The nanobody covers a mostly polar face of its target: exposed strands, the loops beside them and the edge of one helix. The target is the DUF695 domain-containing protein from Niastella yeongjuensis, shown here as what may be a single domain of it.

Target sequence: MAYLILTSNHSKTNNTKHYVGGQLLTDIRILAICKYEDAPGYYLFYCGADWNEFTDTYHDSIEDAIDQAEFEFANTHSDWIFTRK

The strands contribute H18, Y19 and V20, then Y43 and F45, then F54 through H59. The loops add N14 to K17, G21, G22 and E53, and the helix offers Q68, F71 and E72. Aromatic patches therefore sit beside acidic residues (E53, D56, D60, E72), with K17 as a basic spot among them.

Every structure here is a computed model, and every outcome is a predicted shift in binding rather than a measured one.

Starting nanobody, numbered sequentially along the chain: QVQLVESGGGLVQAGGSLRLACIASGRTFLRYTFAWFRQAPGKEREFVAAISTSGRMTYYGESVKGRFTISRDNAKNTVYLQMNRLKPEDTAVYFCAAQEPPIYDPEDPNAEHFWGQGTQVTVSS

The predicted pose of the binder on its target:
Amino acid sequence: MAYLILTSNHSKTNNTKHYVGGQLLTDIRILAICKYEDAPGYYLFYCGADWNEFTDTYHDSIEDAIDQAEFEFANTHSDWIFTRK
Amino acid sequence: QVQLVESGGGLVQAGGSLRLACIASGRTFLRYTFAWFRQAPGKEREFVAAISTSGRMTYYGESVKGRFTISRDNAKNTVYLQMNRLKPEDTAVYFCAAQEPPIYDPEDPNAEHFWGQGTQVTVSS
Repeated sequence: MAYLILTSNHSKTNNTKHYVGGQLLTDIRILAICKYEDAPGYYLFYCGADWNEFTDTYHDSIEDAIDQAEFEFANTHSDWIFTRK
Repeated sequence: QVQLVESGGGLVQAGGSLRLACIASGRTFLRYTFAWFRQAPGKEREFVAAISTSGRMTYYGESVKGRFTISRDNAKNTVYLQMNRLKPEDTAVYFCAAQEPPIYDPEDPNAEHFWGQGTQVTVSS
């Protein structure tokens, strides 16, 4: 598992947009990558400051999930924190 | 490409329940968000419910919130809509829809979706 706390150095690229509840998500503050036993790939979770999840995407590899995050938020590639769980 | 087939529609009395199913065929079920939309005669297609790729996040239209529940079973490639406390106003053709990132607007009927053919739900008073 890995996570990333978005800071002022991680500006939105506007290469993608996430709309839920009819509104563009603007409150994303934490990204998390998790793998579950029942799927061969990795989920990228889009969370608020309290780790509340807004939505997620699914990727074939952790590298693909990291690349998706960089596509959406600049300067994120090197800032992931990897955990043992 | 994904193919979507809805089932479970029918005639039910007001106050009753129905469970719709949407079976997805194709290779990438895990990559899709799913939504249900409905269209009553003479009206535009209306958002009902959406579920994220993991199944952890769900969103509902105001007219169905608290009465309908969307879920997904990734092992069976199936999305469900449990409809409780049905009202005559819920009468419509219900459509399953799928959407794949990077473009993500599961609640907009005019966004790019893969669509099922629909199933009729009729709620008698």

In the starting model, CDR2 lay over the acidic strand. S52, T53 and S54 hydrogen-bonded to D56, R56 formed a salt bridge with E53 and packed on F45, M57 packed on E53 and F54, and Y59 packed on V20. L30 of CDR1 rested on Y58. In CDR3, Y104 packed on H18 and T55, D105 on Y19, and E107 on V20 and G21.

The first variant, P102S + D105K + P106G + E107L, rebuilt much of CDR3 and was expected to hurt binding, so the starting design stayed the best. The binder's E107 had hydrogen-bonded through its side chain to the backbones of the target's G21 and G22; L107 made no lasting contact. K105 lost the packing on Y19, and the whole pose shifted. Leucine cannot replace glutamate's hydrogen bonds, which may be part of the cost, but the four mutations cannot be separated.

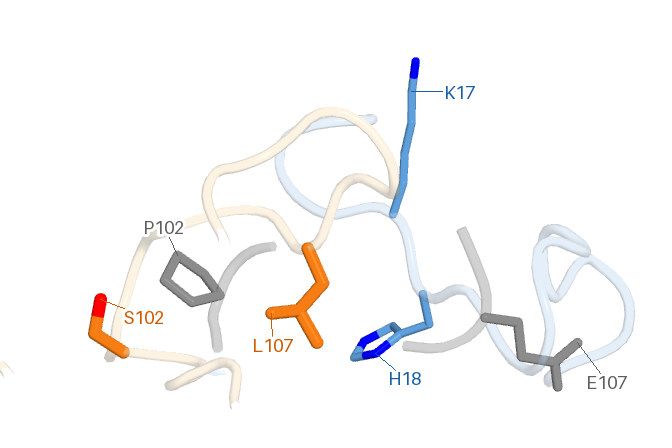
Close-up of E107L and P102S near target residues K17 and H18, with the old binder laid onto the new pose (old side chains gray, new ones orange, target blue). Only one of the repeated predictions is pictured each time, with dashes for its possible hydrogen bonds; only those that persist from model to model count as bonds in the text.

R56L + Y104F, one mutation in CDR2 and one in CDR3, was predicted to leave binding about unchanged and was not carried forward. L56 gave up the salt bridge with E53 and most of the packing on F45. F104 lost the hydrogen bonds to Y19 and T55 but still packed on H18 and T55, and reached Y46 and T57 as well. The added aromatic contact may have offset the lost polar ones.

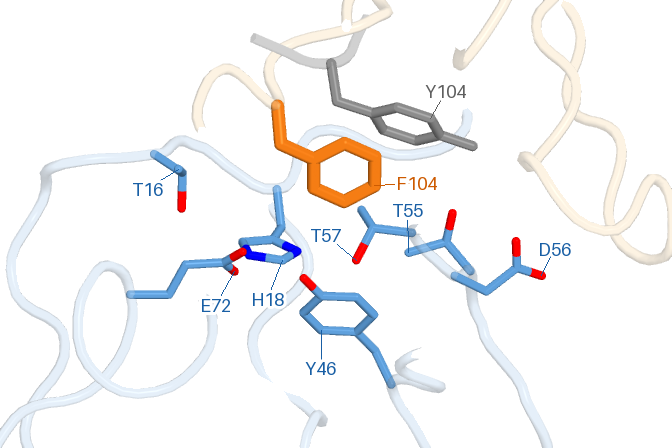
Close-up of Y104F with target residues T16, H18, Y46, T55, D56, T57 and E72.

L30I + S52K + T53P + Y59F, spread over CDR1 and CDR2, was also expected to make little difference, and the best design so far stayed as it was. I30 still packed on Y58. K52 hydrogen-bonded to T55 and the backbone of D56, while P53 exchanged its hydrogen bonds with D56 for packing on D56, T57 and Y58. F59 kept V20 but lost the bond to the backbone of F54. Positively charged K52 beside D56 may have helped balance these losses.

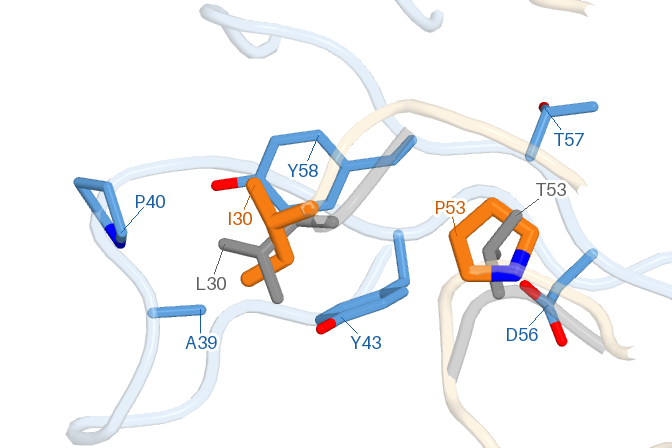
Close-up of T53P and L30I with target residues A39, P40, Y43, D56, T57 and Y58.

S54F + M57D + Y59L + D105N, three mutations in CDR2 and one in CDR3, was predicted to destabilize the complex severely, and it was dropped. The model gave no trustworthy placement, so the new contacts cannot be read. In the best design so far, S54 was a small residue packed on Y43 and F45 and hydrogen-bonded to D56. A bulky, apolar phenylalanine probably suited that spot poorly, though the other mutations may share the blame.

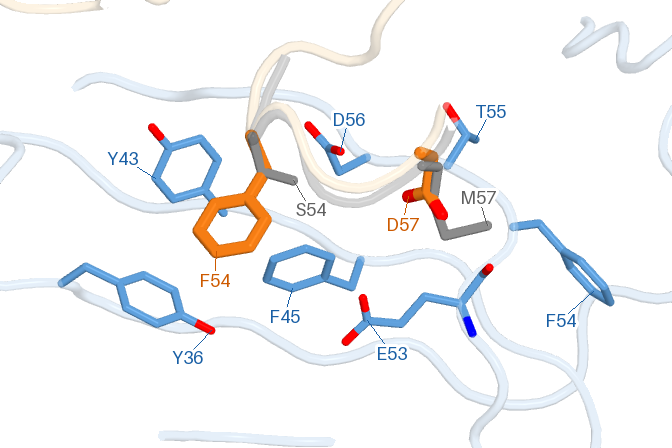
Close-up of S54F and M57D with target residues Y36, Y43, F45, E53, F54, T55 and D56.

T33E + P106V, in CDR1 and CDR3, was expected to help, and both mutations were carried forward in a new best design. P106 had only brushed Y19, whereas V106 packed on T16 and K17. E33 made just light contact with Y19 and T55. The pose shifted too: P102 now packed on H18, and Y104 moved from H18 to T16, F71 and Q68. Valine's added apolar contact may have contributed, but the two mutations were not tested apart.

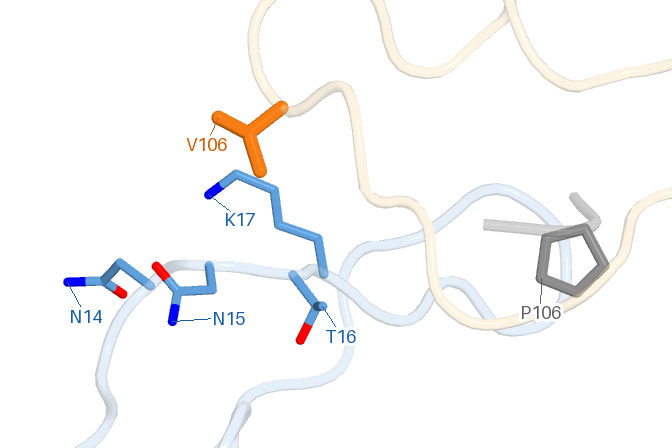
Close-up of P106V with target residues N14, N15, T16 and K17, the old binder laid onto the new pose.

T53A + P102V + Y104F + V106A, one mutation in CDR2 and three in CDR3, was predicted to destabilize the complex greatly, and none was kept. A53 retained a backbone hydrogen bond to D56 but lost those of the threonine side chain. F104 gave up its packing on T16 and F71 and its bond to Q68, and A106 lost V106's contact with T16 and K17. The loss of side-chain contact at several positions together is the likeliest reason.

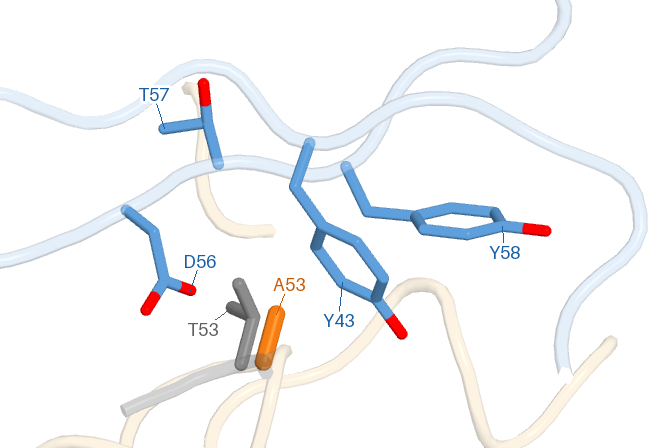
Close-up of T53A with target residues Y43, D56, T57 and Y58.

L30Y + Y104N, in CDR1 and CDR3, was expected to hurt binding badly, so the best design so far was unchanged. Y30 actually spread its packing from Y58 to A39 and P40. N104, in contrast, lost every steady contact that Y104 had made with T16, F71 and Q68, and the neighbouring I103 lost its hold on K17 and Y19. The loss of the aromatic ring at 104 is the more plausible cause, though not an isolated one.

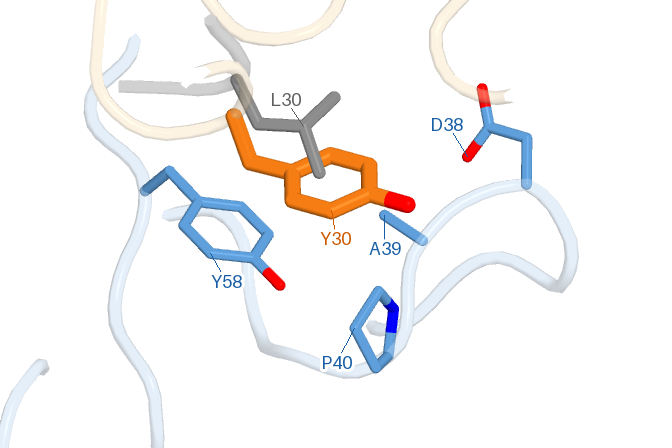
Close-up of L30Y with target residues D38, A39, P40 and Y58.

S52I + R56Y + P101I + Y104F, two mutations in CDR2 and two in CDR3, was predicted to be strongly destabilizing and was set aside. No reliable pose came out of the model. Before the change, S52 hydrogen-bonded to D56, R56 packed on Y36 and F45, and P101 packed on T57. Isoleucine cannot hydrogen-bond through its side chain, which probably made it a poor partner for D56, but the separate effects remain unknown.

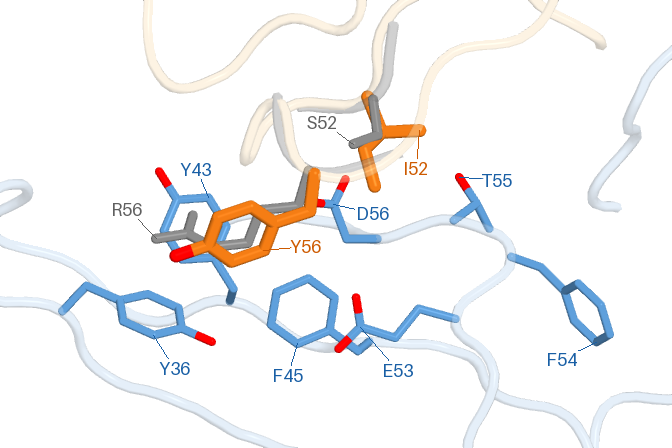
Close-up of R56Y and S52I with target residues Y36, Y43, F45, E53, F54, T55 and D56.

P102G + I103R, neighbours in CDR3, was expected to improve binding, and both mutations entered the new best design. P102 had packed on T16 and H18; G102 instead paired backbone to backbone with K17. R103 kept its own backbone pairing with K17, although its side chain gained no steady partner. D105 now packed on Y19 and G22, and L30 on A39 as well as Y58. Glycine's flexibility may have let the loop settle, an inference that leaves the share of I103R open.

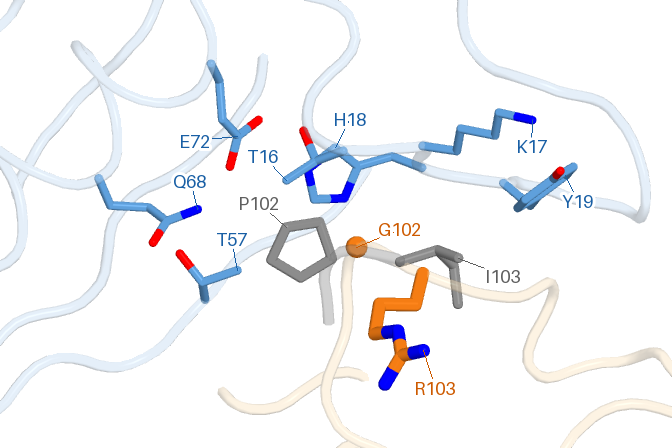
Close-up of P102G and I103R with target residues T16, K17, H18, Y19, T57, Q68 and E72.

L30F + S54M + P101L + Y104L, touching all three CDRs, was predicted to destabilize the complex by a wide margin and was not kept. Again there was no dependable pose to inspect. S54 had packed on Y43 and F45 and hydrogen-bonded to D56. As with phenylalanine earlier, methionine at 54 was larger and could not replace serine's hydroxyl, a likely but unproven part of the failure.

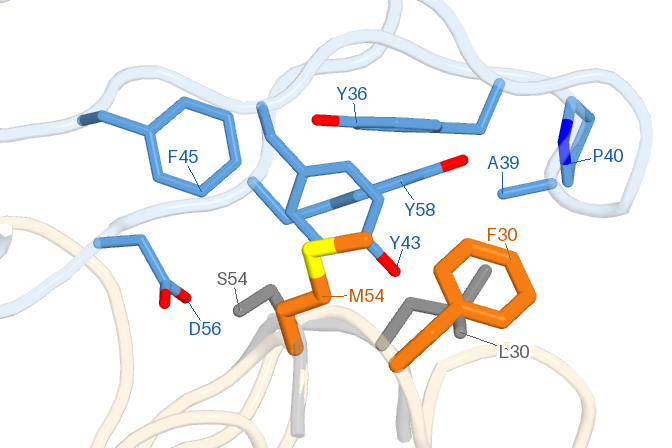
Close-up of S54M and L30F with target residues Y36, A39, P40, Y43, F45, D56 and Y58.

L30M + R56I + M57S + G102H, again across the three CDRs, was expected to hurt severely, leaving the best design so far in place. I56 still packed on F45 but had no charge with which to pair with E53. S57 exchanged packing on E53 and F54 for hydrogen bonds to them. H102 packed on Q68 but lost the backbone pairing with K17, and M30 no longer reached A39. The missing charge at 56 is one reasonable suspect among several.

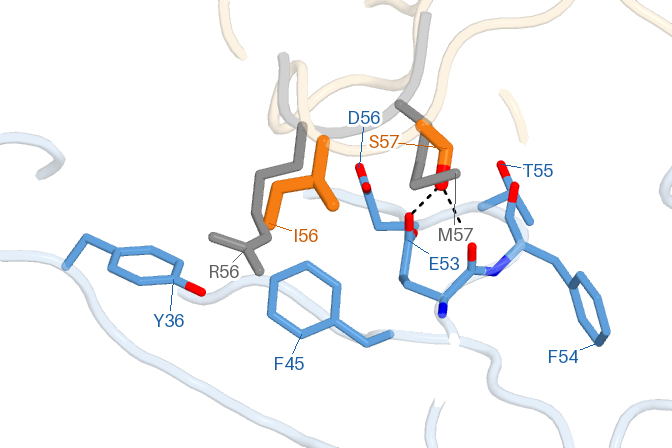
Close-up of M57S and R56I with target residues Y36, F45, E53, F54, T55 and D56.

R31K + T53D + M57H + D105I, also spread over the three CDRs, was predicted to be heavily destabilizing and was discarded. K31 kept the salt bridge with D60 but lost the bond to the backbone of Y58. D53 gained contacts with T57 and Y58, yet put a negative charge close to the target's D56. I105 lost D105's packing on Y19 and G22, and the pose shifted. Repulsion between D53 and D56 probably contributed.

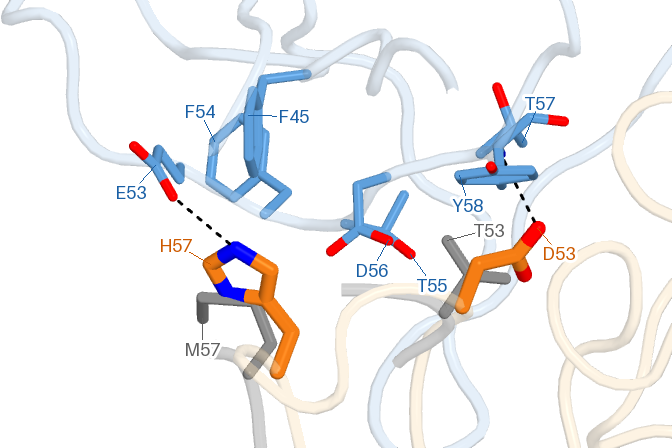
Close-up of T53D and M57H with target residues F45, E53, F54, T55, D56, T57 and Y58.

R56N + E107L, in CDR2 and CDR3, was expected to weaken binding, and the best design so far stood. N56 still hydrogen-bonded to E53 but lost the salt bridge and the packing on F45. L107 lost the side-chain bond to the backbone of G21, as it had in the first variant. Asparagine is shorter than arginine and uncharged, which may explain part of the drop.

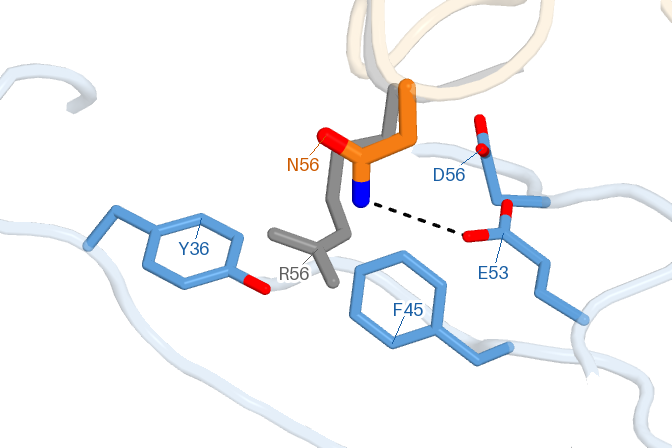
Close-up of R56N with target residues Y36, F45, E53 and D56.

R31H + R56K + Q99R + H113Y, one mutation each in CDR1 and CDR2 and two in CDR3, was predicted to stabilize the complex, and all four were carried into a new best design. H31 packed on Y58 and hydrogen-bonded to D60, replacing a salt bridge. K56 kept the packing on F45 but not the salt bridge with E53. R99 only grazed Y19, and Y113 had no steady contact. Backbone bonds in CDR3 also rearranged, with G102 now meeting Q68 and Y104 meeting K17. These contacts do not clearly account for the gain.

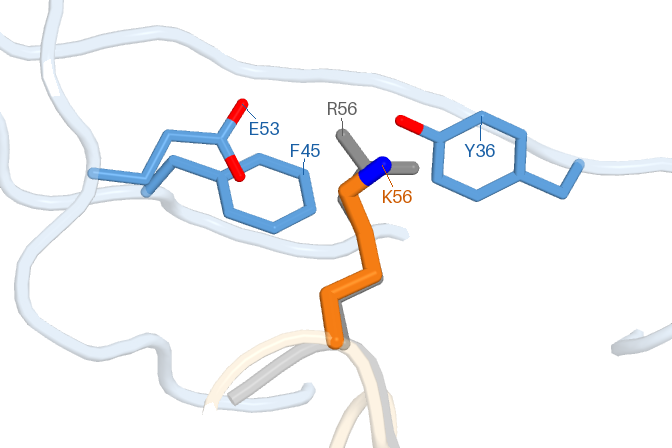
Close-up of R56K with target residues Y36, F45 and E53.

M57R + Y59L, both in CDR2, was expected to hurt binding and was not adopted. R57 still packed on E53 and F54. L59 kept its packing on V20 but lost the hydrogen bond to the backbone of F54. The missing hydroxyl is a plausible reason, and evidently new bonds from H31 to Y58 and from R99 to Y19 did not make up for the change.

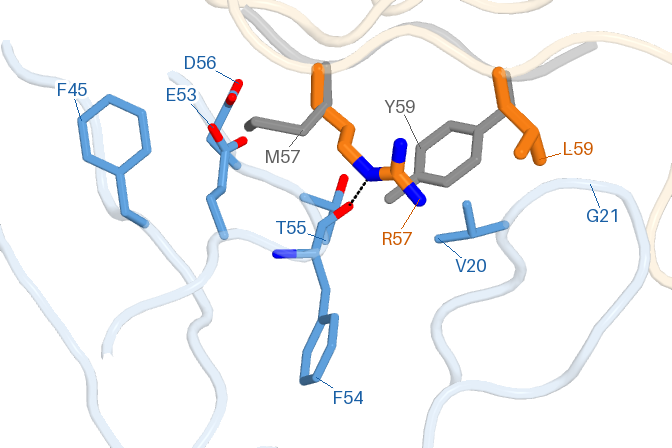
Close-up of M57R and Y59L with target residues V20, G21, F45, E53, F54, T55 and D56.

S52N + Y59F, again in CDR2, was predicted to be sharply destabilizing, so the best design so far remained. N52 still hydrogen-bonded to D56, and F59 packed on V20 and G21 but lost the bond to the backbone of F54. S54 also lost its packing on F45. Asparagine's extra bulk may have disturbed the fit around D56, since the direct contacts alone do not explain so large a loss.

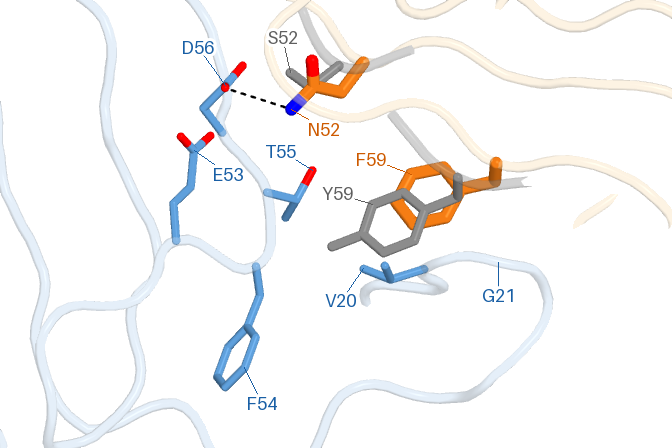
Close-up of Y59F and S52N with target residues V20, G21, E53, F54, T55 and D56.

K56R + R99L + A111G + E112D, with one mutation in CDR2 and three in CDR3, was expected to hurt binding and was left behind. R56 recovered the salt bridge with E53 while packing on F45. L99 lost even the light contact with Y19, and the backbone bonds from Y104 to K17 and from V106 and E107 to Y19 disappeared. Positions 111 and 112 touched nothing steadily before or after. The loss of arginine at 99 may have loosened CDR3.

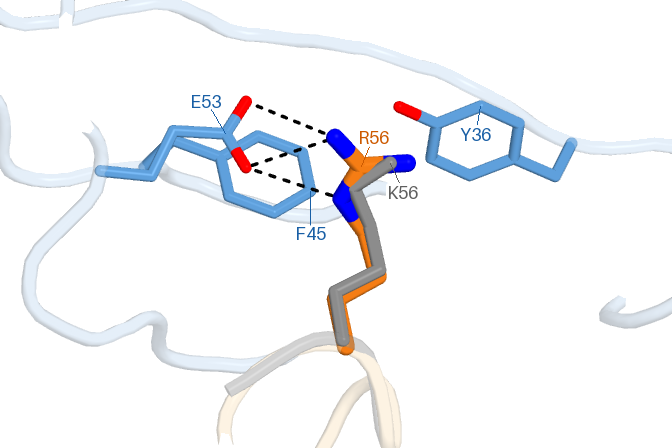
Close-up of K56R with target residues Y36, F45 and E53.

K56R + T58K + A111G + E112D, two mutations in CDR2 and two in CDR3, was predicted to stabilize the complex, and all four were accepted. R56 again formed the salt bridge with E53, but here R99 was retained and hydrogen-bonded to the backbone of Y19. K58, G111 and D112 had no steady target contact. Compared with the previous variant, this one kept R99 and added K58; either difference could explain the opposite result.

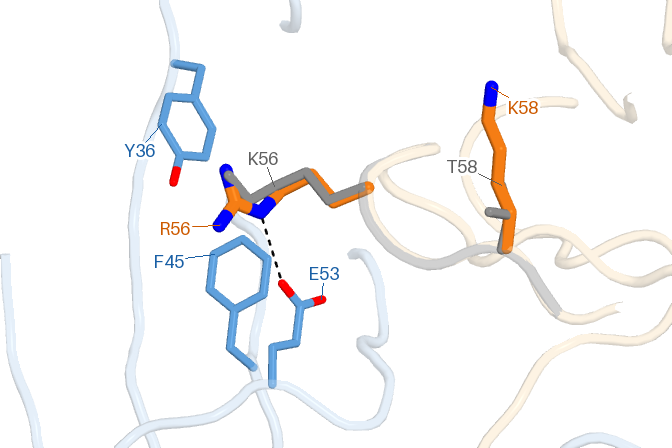
Close-up of K56R and T58K with target residues Y36, F45 and E53.

This last variant was the best design overall, with predicted binding far better than that of the starting nanobody and an interface modelled with confidence.

Final sequence: QVQLVESGGGLVQAGGSLRLACIASGRTFLHYEFAWFRQAPGKEREFVAAISTSGRMKYYGESVKGRFTISRDNAKNTVYLQMNRLKPEDTAVYFCAAREPGRYDVEDPNGDYFWGQGTQVTVSS

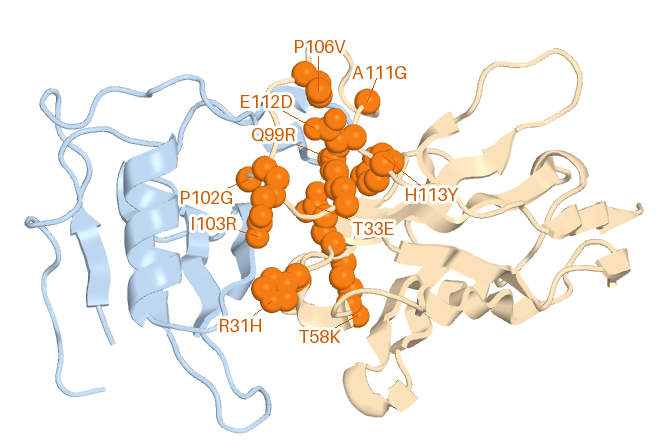
The whole final complex, with the target in pale blue, the binder in pale orange and the side chains that differ from the start as orange spheres.

What the predictions favor is a CDR2 that meets the acidic strand with small polar residues and one long positive one. S52, T53 and S54 all hydrogen-bonded to D56. Position 54 seems to want a small side chain, since both bulky apolar replacements came in variants that failed badly. At 53, threonine is the safer choice: proline was tolerated in one combination, but alanine and aspartate appeared in poor ones. Position 52 accepted lysine once, while isoleucine and asparagine came with large losses.

At 56, arginine can pair with E53 and pack on F45. Lysine was also accepted, and leucine was neutral early on, but tyrosine, isoleucine and asparagine all came with losses. M57 and Y59 are best left alone, although phenylalanine at 59 was harmless in one combination. L30 suits the patch around Y58; isoleucine was tolerated, whereas larger aromatics and methionine fared badly in company with other mutations.

In CDR3, the predictions favor G102, V106, an acidic residue at 105 near K17, and E107. Tyrosine at 104 looks safest: phenylalanine was neutral in the original pose but came with heavy losses after the loop moved. Arginine at 99 is worth keeping for its bond to Y19. The clearest things to avoid are added negative charge facing D56 and bulky apolar side chains over that same residue. Because the mutations were always tested in groups, each of these preferences deserves a single-mutation check.